What makes an antibody fit a Bacillota Hpt domain

The target is an Hpt domain-containing protein from Bacillota, and the binder is an antibody Fv. All structures and outcomes here are computed, with no affinity measurements behind them.

Target: MNLRDCYMNFDGNYEDALGRLGCEKTVEKFLYKFLEDKSFNLLEVSMRNENYDEALRATHTLKGICQNLSFTQLYESSSLMTGALRGRTWEKAIEIMPQLTNDYCQIISVIEKYKRFKAEQY

Starting design: VH: QVQLVESGGGLVKPGGSLRLSCAASGFTLGDYINNWVRQAPGKGLEWVGRISSKSVGGTTDHAAPVKGRFAISRDDSENTLYLQMNSLKTEDTAVYYCTTPLHSGDSDDDEPKVVWGQGTMVTVSS VL: DIQMTQSPSSLSASVGDRVTITCRAGQSEIIAVNWYQQKPGKAPKLLIYADDDLQSGVPSRFSGSGSGTDFTLTISSLQREDFATYYCQQLFGYLSFGGGTKVEIK

Co-folded model of the target and the binder:
Amino acid sequence: MNLRDCYMNFDGNYEDALGRLGCEKTVEKFLYKFLEDKSFNLLEVSMRNENYDEALRATHTLKGICQNLSFTQLYESSSLMTGALRGRTWEKAIEIMPQLTNDYCQIISVIEKYKRFKAEQY
Amino acid sequence: QVQLVESGGGLVKPGGSLRLSCAASGFTLGDYINNWVRQAPGKGLEWVGRISSKSVGGTTDHAAPVKGRFAISRDDSENTLYLQMNSLKTEDTAVYYCTTPLHSGDSDDDEPKVVWGQGTMVTVSS
Amino acid sequence: DIQMTQSPSSLSASVGDRVTITCRAGQSEIIAVNWYQQKPGKAPKLLIYADDDLQSGVPSRFSGSGSGTDFTLTISSLQREDFATYYCQQLFGYLSFGGGTKVEIK
Repeated sequence: MNLRDCYMNFDGNYEDALGRLGCEKTVEKFLYKFLEDKSFNLLEVSMRNENYDEALRATHTLKGICQNLSFTQLYESSSLMTGALRGRTWEKAIEIMPQLTNDYCQIISVIEKYKRFKAEQY
Repeated sequence: QVQLVESGGGLVKPGGSLRLSCAASGFTLGDYINNWVRQAPGKGLEWVGRISSKSVGGTTDHAAPVKGRFAISRDDSENTLYLQMNSLKTEDTAVYYCTTPLHSGDSDDDEPKVVWGQGTMVTVSS
Repeated sequence: DIQMTQSPSSLSASVGDRVTITCRAGQSEIIAVNWYQQKPGKAPKLLIYADDDLQSGVPSRFSGSGSGTDFTLTISSLQREDFATYYCQQLFGYLSFGGGTKVEIK
């Protein structure tokens, strides 16, 4: 399993990420940094607490990360969430949350599998 | 032996137009993201815009000060990047560089190789 | 647009000095930062990529670090050939540069 396979599994754009970051080592480094990112957790907590200002800030941060790492699916769902929160359509935001959560969990799961595969080769 | 060479700079009056060229040798431009960066005399580096690789769709982005006035294009058959500059202003006076981050792929030297041209001077003056 | 605020804008130093240059992103997001060296009349040269990875062929006296929105280039023992202007560049979103730091001989 290489980085191209990793991106294919969560339907991301590896060529875009590689071109932006310059090499595979750098793409891998920032995939691992994404495992530690707190934006999704903040979004989840904020939505549960009905703190929609915080939810918007968290989603906007997450959307930016997705654009930069070329996470196509999560970029689209976080873009829809940003639009709903900015437009103050809270019921729409609640409707989007399950898809956004699935997109996020898919990426995390694939990165974790990749990380285990690399560790087993050493 | 990869190389980028800018050309087309010169003196132009405010409101005028100029087209810059950036010829690549030793690699295929369309396989990579290509950037324009400028540097006004005695000032810092300023990103102007980029065009994505062919595989990503050849889409362009421009910096706010030049959006709507500058247009980036690439001719894959000539292996040449262009910057069309319209409605030029005196603050557009700068050395213009093209630059392309290459990557080595999965070889032992997996690190970026950022190729820069030597620049071409654009002077916008009455 | 994420603005990169680089400081200082200039500094004077002697051979052997430890030099520290900082760059701050104007907005709180995950960013990737490159560091460039530029000498007069020359195109910029990449020194550090992805915050802290040293480009091959660059002396080990150069190092990068980053925390949150703050990023640092350090030259542990300045050499005569290190007198130049240094730029940070963020790679996410728009590819903005810091304003530069001119390192001059004292």

Numbering is sequential along each chain. H: and L: mark the binder's heavy and light chains, and unprefixed residues belong to the target.

The starting design lies across a largely helical surface. Heavy CDR1 and CDR2 cover E15, D16 and G19, while heavy CDR3 meets the G22–C23 loop and its neighbours. The light chain contacts K25, T26, K29 and F30 and reaches I65 and N68. Each step is built on the current lead and compared with it.

Step 1. H:I33 in CDR1 rests on G19, H:H103 in CDR3 on L18 and G22, and L:A32 in CDR1 on F30. What do H:I33F, H:H103Y and L:A32N do together?

Prediction: They are expected to help, and all three enter the lead. H:F33 spans D16, G19 and R20, H:Y103 adds C23, and L:N32 keeps F30. Glycines leave exposed backbone that broad rings can cover, a plausible reason for the gain, although no single replacement can be credited.

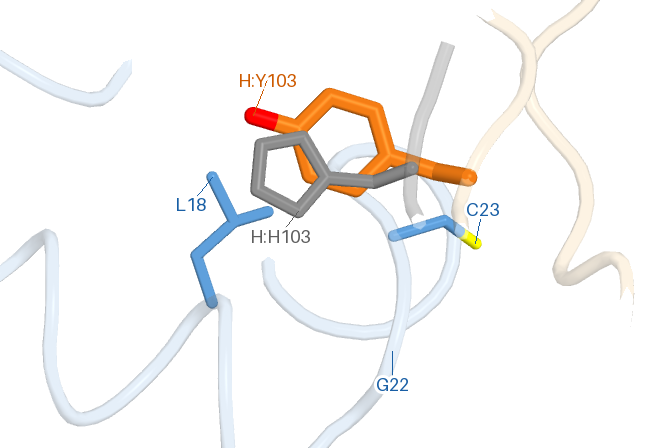
H:H103Y beside L18, G22 and C23, with the old side chain gray, the new one orange and target residues blue. Only one of the repeated predictions is pictured each time, with dashes for its possible hydrogen bonds; the text follows the consensus of the predictions, so the two can differ.

Step 2. H:L102 in CDR3 grazes G22, and L:D53 in CDR2 forms a salt bridge with K29. How does H:L102I with L:D53N fare?

Prediction: This pair scores above the current lead and is carried forward. H:I102 has no steady contact, and L:N53 only brushes K25 and K29. The pose shifts, however: H:P101 meets G22, L:N32 meets K29, and the L:I31 backbone hydrogen-bonds to K33. The new seating may outweigh the lost bridge, especially as L:D52 still pairs with K29.

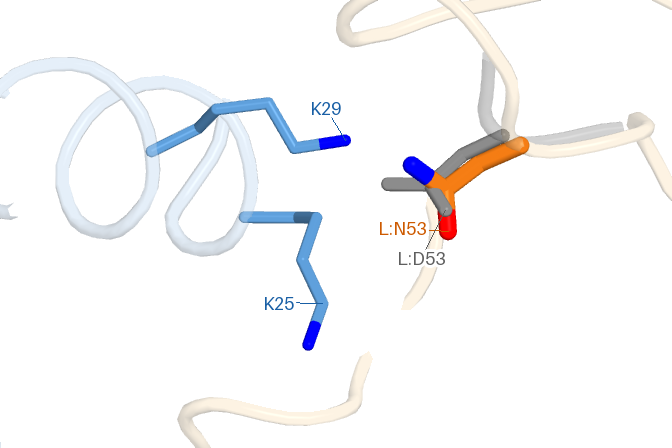
L:D53N near K25 and K29, with the old binder laid onto the new pose.

Step 3. H:V56 in CDR2 lies against E15 and D16, while L:N53 skims K25 and K29. What follows from H:V56R and L:N53E?

Prediction: Predicted affinity is far lower, so the lead stands. H:R56 bridges to D16 and L:E53 to both lysines, but the pose moves and the contacts of H:F33 with G19 and H:P101 with G22 disappear. Exposed salt bridges compete with water and may not repay lost packing.

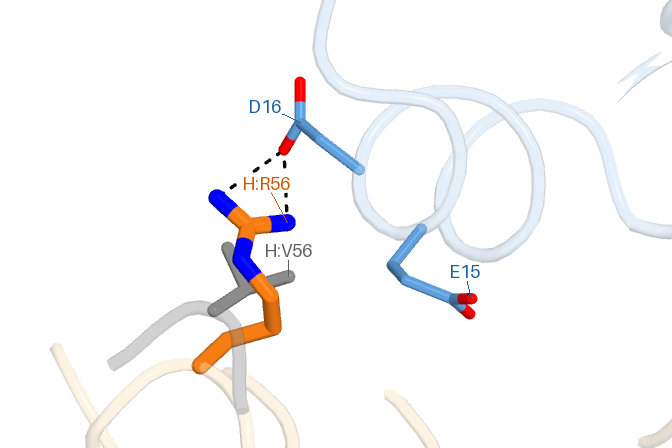
H:V56R beside E15 and D16.

Step 4. In the current lead, H:D106 in CDR3 pairs with R4, and L:D51 in CDR2 with K33. Where do H:D106E and L:D51S leave the design?

Prediction: It scores about level, and the lead is kept. H:E106 only grazes N2 and E24, and L:S51 has no steady partner. Both salt bridges vanish at little apparent cost, suggesting that neither is essential.

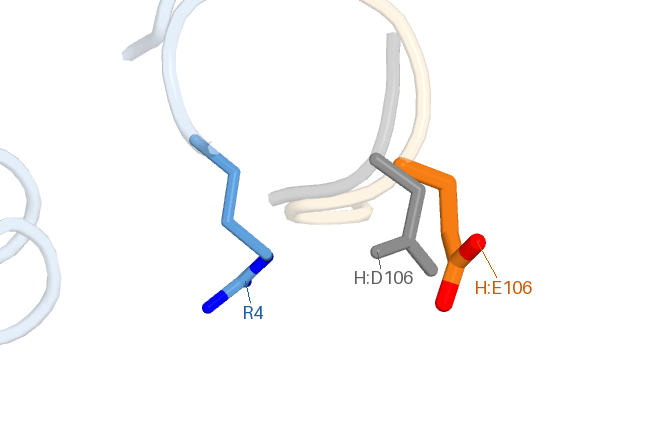
H:D106E near R4.

Step 5. H:D108 in CDR3 packs against N2, L3 and Y114, hydrogen-bonds to Y114 and the L3 backbone, and pairs with K118, despite lying near acidic E28. H:P112 touches C23, and L:L91 in CDR3 brushes L21, T26, F30 and N68. What is the effect of H:D108H, H:P112T and L:L91F?

Prediction: The set is expected to hurt badly and is dropped. H:T112 keeps C23 and L:F91 meets L21, but H:H108 holds no steady contact. Losing the aspartate's network is the likeliest cause.

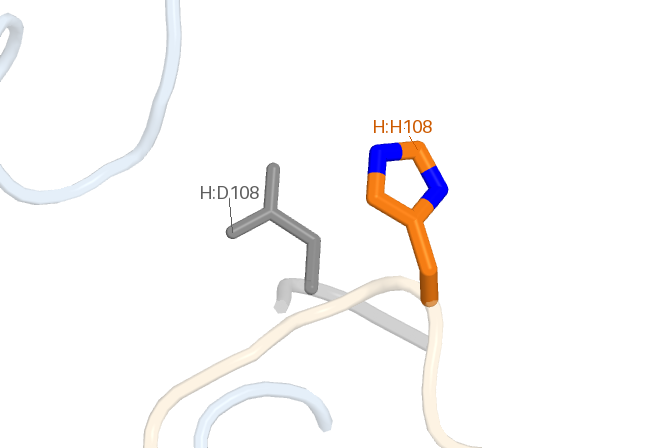
H:D108H, with the old binder laid onto the new pose and no target residue near enough to draw.

Step 6. The backbone of H:G105 in CDR3 hydrogen-bonds to R4, Y14 and E24. In light CDR3, L:L91 makes only glancing contacts, and L:F92 covers G64, I65 and N68. How do H:G105P, L:L91V and L:F92Y compare?

Prediction: They score below the lead, which stays. L:V91 touches L21, and L:Y92 keeps N68 while hydrogen-bonding to the G64 and I65 backbone. H:P105 packs against L18 and E24 but loses the glycine's hydrogen bonds. This turn may need the flexibility and small size of glycine.

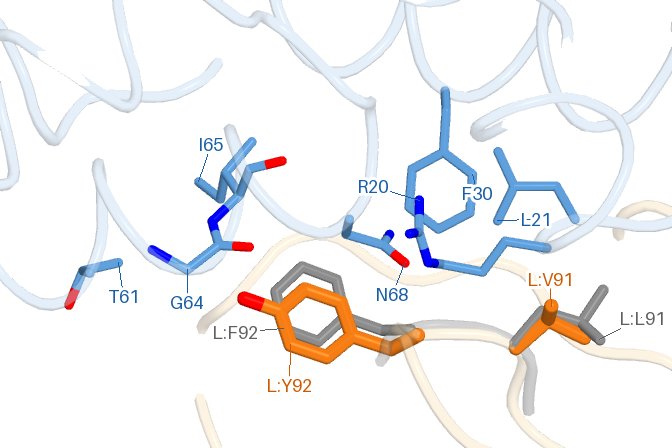
L:F92Y and L:L91V among R20, L21, F30, T61, G64, I65 and N68.

Step 7. H:D108 links the L3 backbone, Y114 and K118, L:N32 contacts K29, F30 and K33, and L:D52 in CDR2 pairs with K29. What comes of H:D108N, L:N32W and L:D52E?

Prediction: A large drop in predicted affinity leaves the lead in place. L:E52 keeps its bridge and L:W32 retains K29 and F30, but H:N108 merely grazes E24. Asparagine is close to aspartate in shape, so the missing charge may matter, though the bulky tryptophan could also contribute.

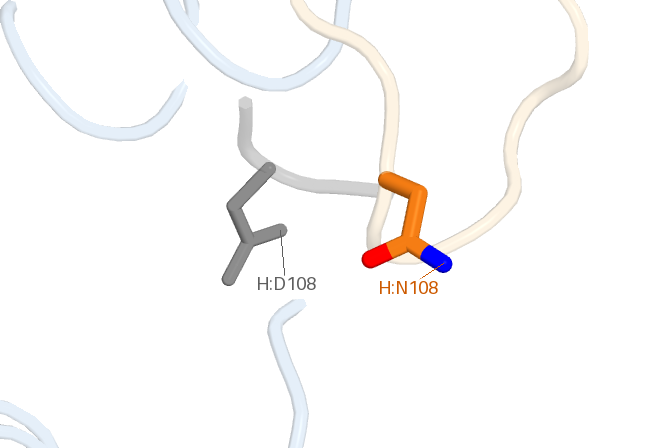
H:D108N, with the old binder laid onto the new pose and no target residue within drawing range.

Step 8. H:S104 in CDR3 hydrogen-bonds to E24, L:N32 lies against K29, F30 and K33, and L:F92 against G64, I65 and N68. What happens with H:S104D, L:N32S and L:F92L?

Prediction: Predicted affinity hardly moves, and the lead is unchanged. H:D104 barely reaches E24, L:S32 keeps only F30, and L:L92 packs against F30 and N68. L:L91 also settles on F30, so added nonpolar contact may offset the losses.

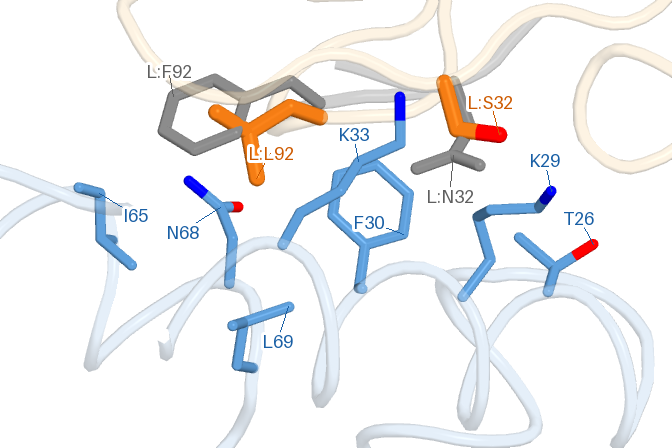
L:N32S and L:F92L among T26, K29, F30, K33, I65, N68 and L69.

Step 9. H:F33 covers D16, G19 and R20, L:N32 touches K29, F30 and K33, and L:N53 skims K25 and K29. How does the design respond to H:F33W, L:N32A and L:N53D?

Prediction: It scores below the current lead and is set aside. H:W33 gains no partners, L:A32 touches only F30, and L:D53 regains its bridge to K29. Meanwhile L:I30 and L:I31 lose K33. Restoring the two starting light-chain residues may undo the favourable seating of light CDR1.

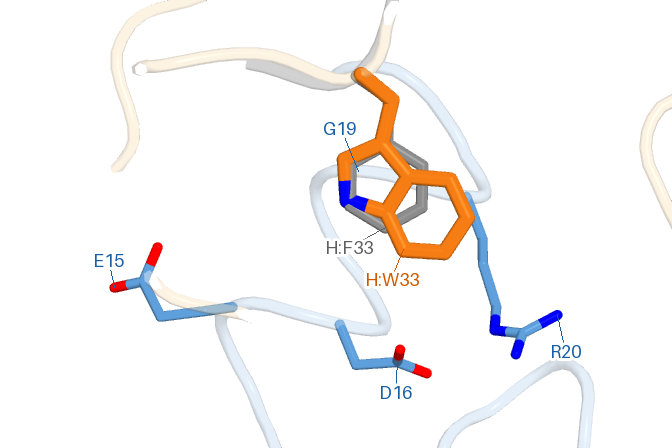
H:F33W beside E15, D16, G19 and R20.

Step 10. H:D108 engages N2, L3, Y114 and K118, and its neighbour H:D109 pairs with K118 and hydrogen-bonds to Y122. Framework residue L:Y49 rests on C23 and K25. What do H:D108Y, H:D109Q and L:Y49K bring?

Prediction: They are expected to hurt severely and are not kept. The variant has no reliable modelled placement, so its contacts cannot be read. Removing both acids from K118 while introducing a lysine near K25 is a plausible cause.

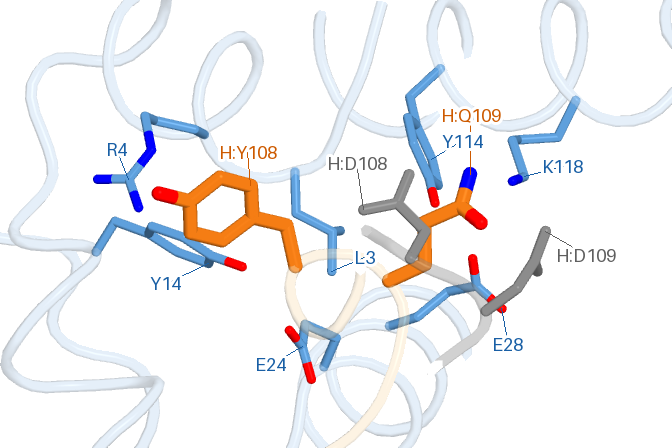
H:D108Y and H:D109Q with L3, R4, Y14, E24, E28, Y114 and K118, the variant laid onto the earlier design's pose.

Step 11. H:D109 contacts K118 and Y122, and L:I30 in CDR1 sits among F30, K33, F34 and I65. L:A50 in CDR2 touches K25 and T26, with a backbone hydrogen bond to K29. How do H:D109L, L:I30L and L:A50Q fare?

Prediction: The variant falls far below the lead, which holds. L:L30 keeps the same partners and L:Q50 adds hydrogen bonds to T26 and the K25 backbone, but H:L109 only brushes K25. The lost links to K118 and Y122 probably outweigh those additions.

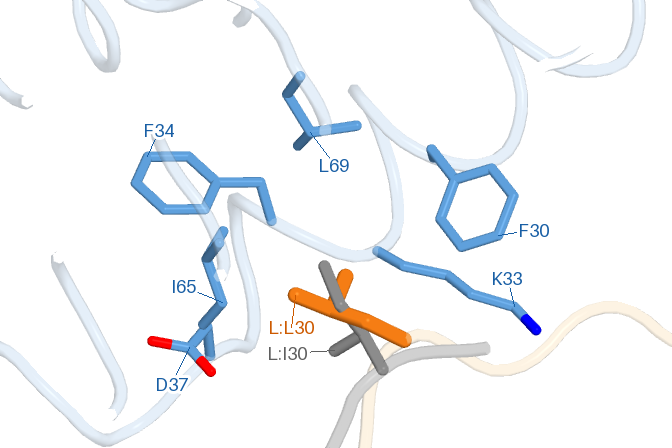
L:I30L among F30, K33, F34, D37, I65 and L69.

Step 12. H:G105 bonds through its backbone to R4, Y14 and E24, and L:D51 pairs with K33. What results from H:G105K and L:D51N?

Prediction: Predicted affinity is lower, and neither is adopted. H:K105 has no steady contact, L:N51 grazes F30 and K33, and the L:I31 bond to K33 disappears. Since the L:D51 bridge seemed dispensable in step 4, suspicion falls mainly on replacing the glycine.

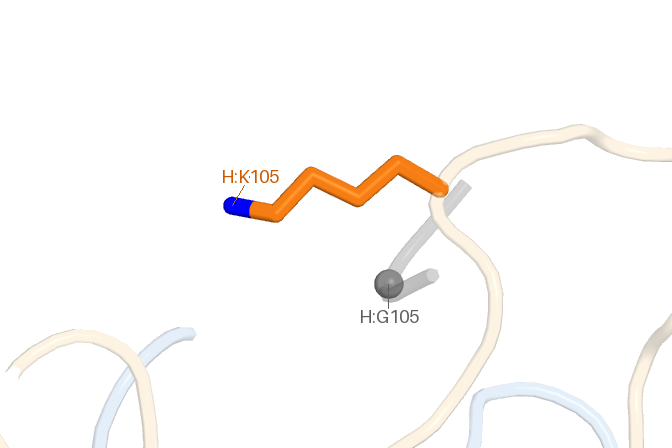
H:G105K, with the old binder laid onto the new pose and no target residue close enough to show.

Step 13. H:S104 hydrogen-bonds to E24, as the backbone of L:I31 in CDR1 does to K33. What is the outcome of H:S104H with L:I31Y?

Prediction: The pair is expected to hurt, so the lead remains. H:H104 makes no steady contact, L:Y31 barely meets F30, and H:P101 leaves G22. Step 8 gave up the serine's bond with little change overall, so ring bulk or disturbance of light CDR1 is the likelier problem.

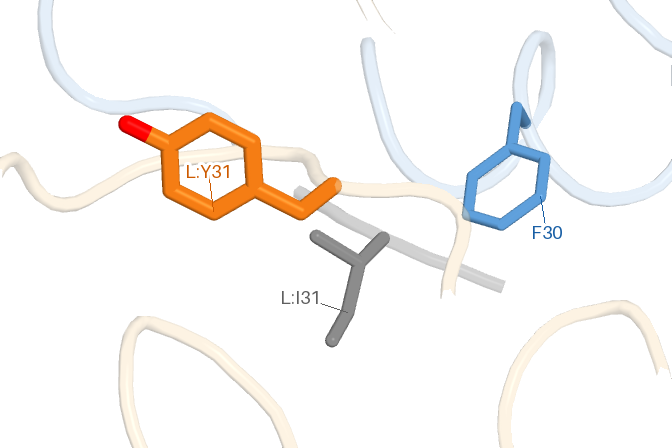
L:I31Y near F30.

Step 14. H:F33 lies over D16, G19 and R20, H:S55 in CDR2 grazes E15, and H:D109 engages K118 and Y122. What do H:F33R, H:S55L and H:D109E do?

Prediction: They score far below the lead and are discarded. No dependable pose emerges, so contacts offer no explanation. Arginine might repel R20, and glutamate may be too long for the aspartate's site.

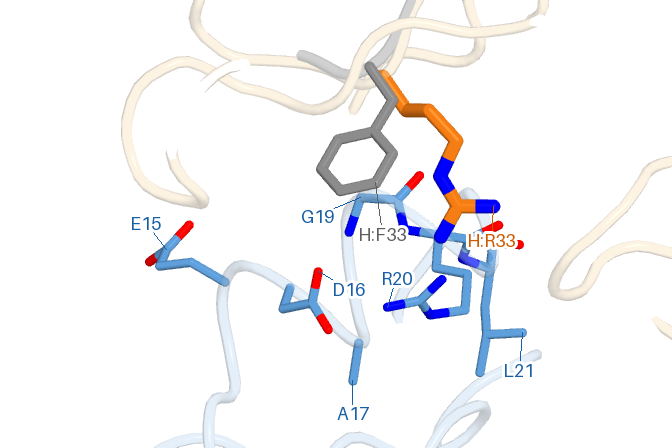
H:F33R with E15, D16, A17, G19, R20 and L21, the variant laid onto the earlier design's pose.

The best design is the one from step 2, carrying H:I33F, H:L102I, H:H103Y, L:A32N and L:D53N. Its predicted affinity is far higher than that of the start, and its interface is modelled with confidence.

Final design: VH: QVQLVESGGGLVKPGGSLRLSCAASGFTLGDYFNNWVRQAPGKGLEWVGRISSKSVGGTTDHAAPVKGRFAISRDDSENTLYLQMNSLKTEDTAVYYCTTPIYSGDSDDDEPKVVWGQGTMVTVSS VL: DIQMTQSPSSLSASVGDRVTITCRAGQSEIINVNWYQQKPGKAPKLLIYADDNLQSGVPSRFSGSGSGTDFTLTISSLQREDFATYYCQQLFGYLSFGGGTKVEIK

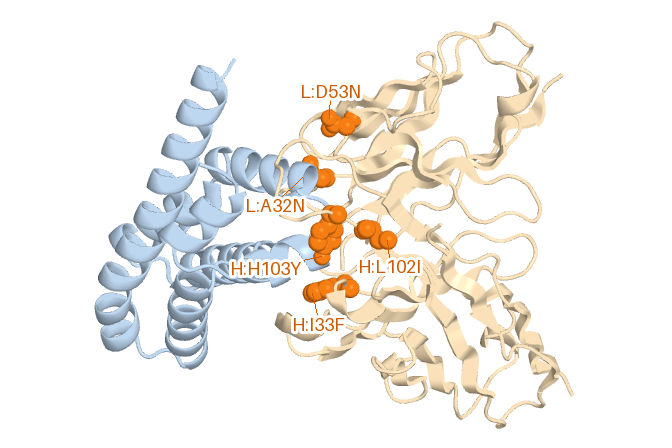
The whole final complex, with the target pale blue, the binder pale orange and side chains that differ from the start as orange spheres.

The predictions favor a heavy CDR3 with aspartates at H:108 and H:109, which share K118 and reach the L3 backbone, Y114 and Y122. Every variant replacing either scores far lower, though always alongside other replacements. They also favor glycine at H:105 for backbone bonds to R4, Y14 and E24, and phenylalanine at H:33 with tyrosine at H:103 over the surface around G19 and G22.

On the light chain, the favored arrangement has nonpolar L:30 against F30, F34 and I65, the L:I31 backbone bonded to K33, a small polar residue at L:32, and phenylalanine or leucine at L:92 beside N68. The best design pairs L:D52 with K29 and leaves L:53 neutral, while the bridges from H:D106 and L:D51 appear optional. The predictions argue against bulky rings at H:104, L:31 and L:32, and against adding salt bridges at the expense of packing and backbone hydrogen bonds.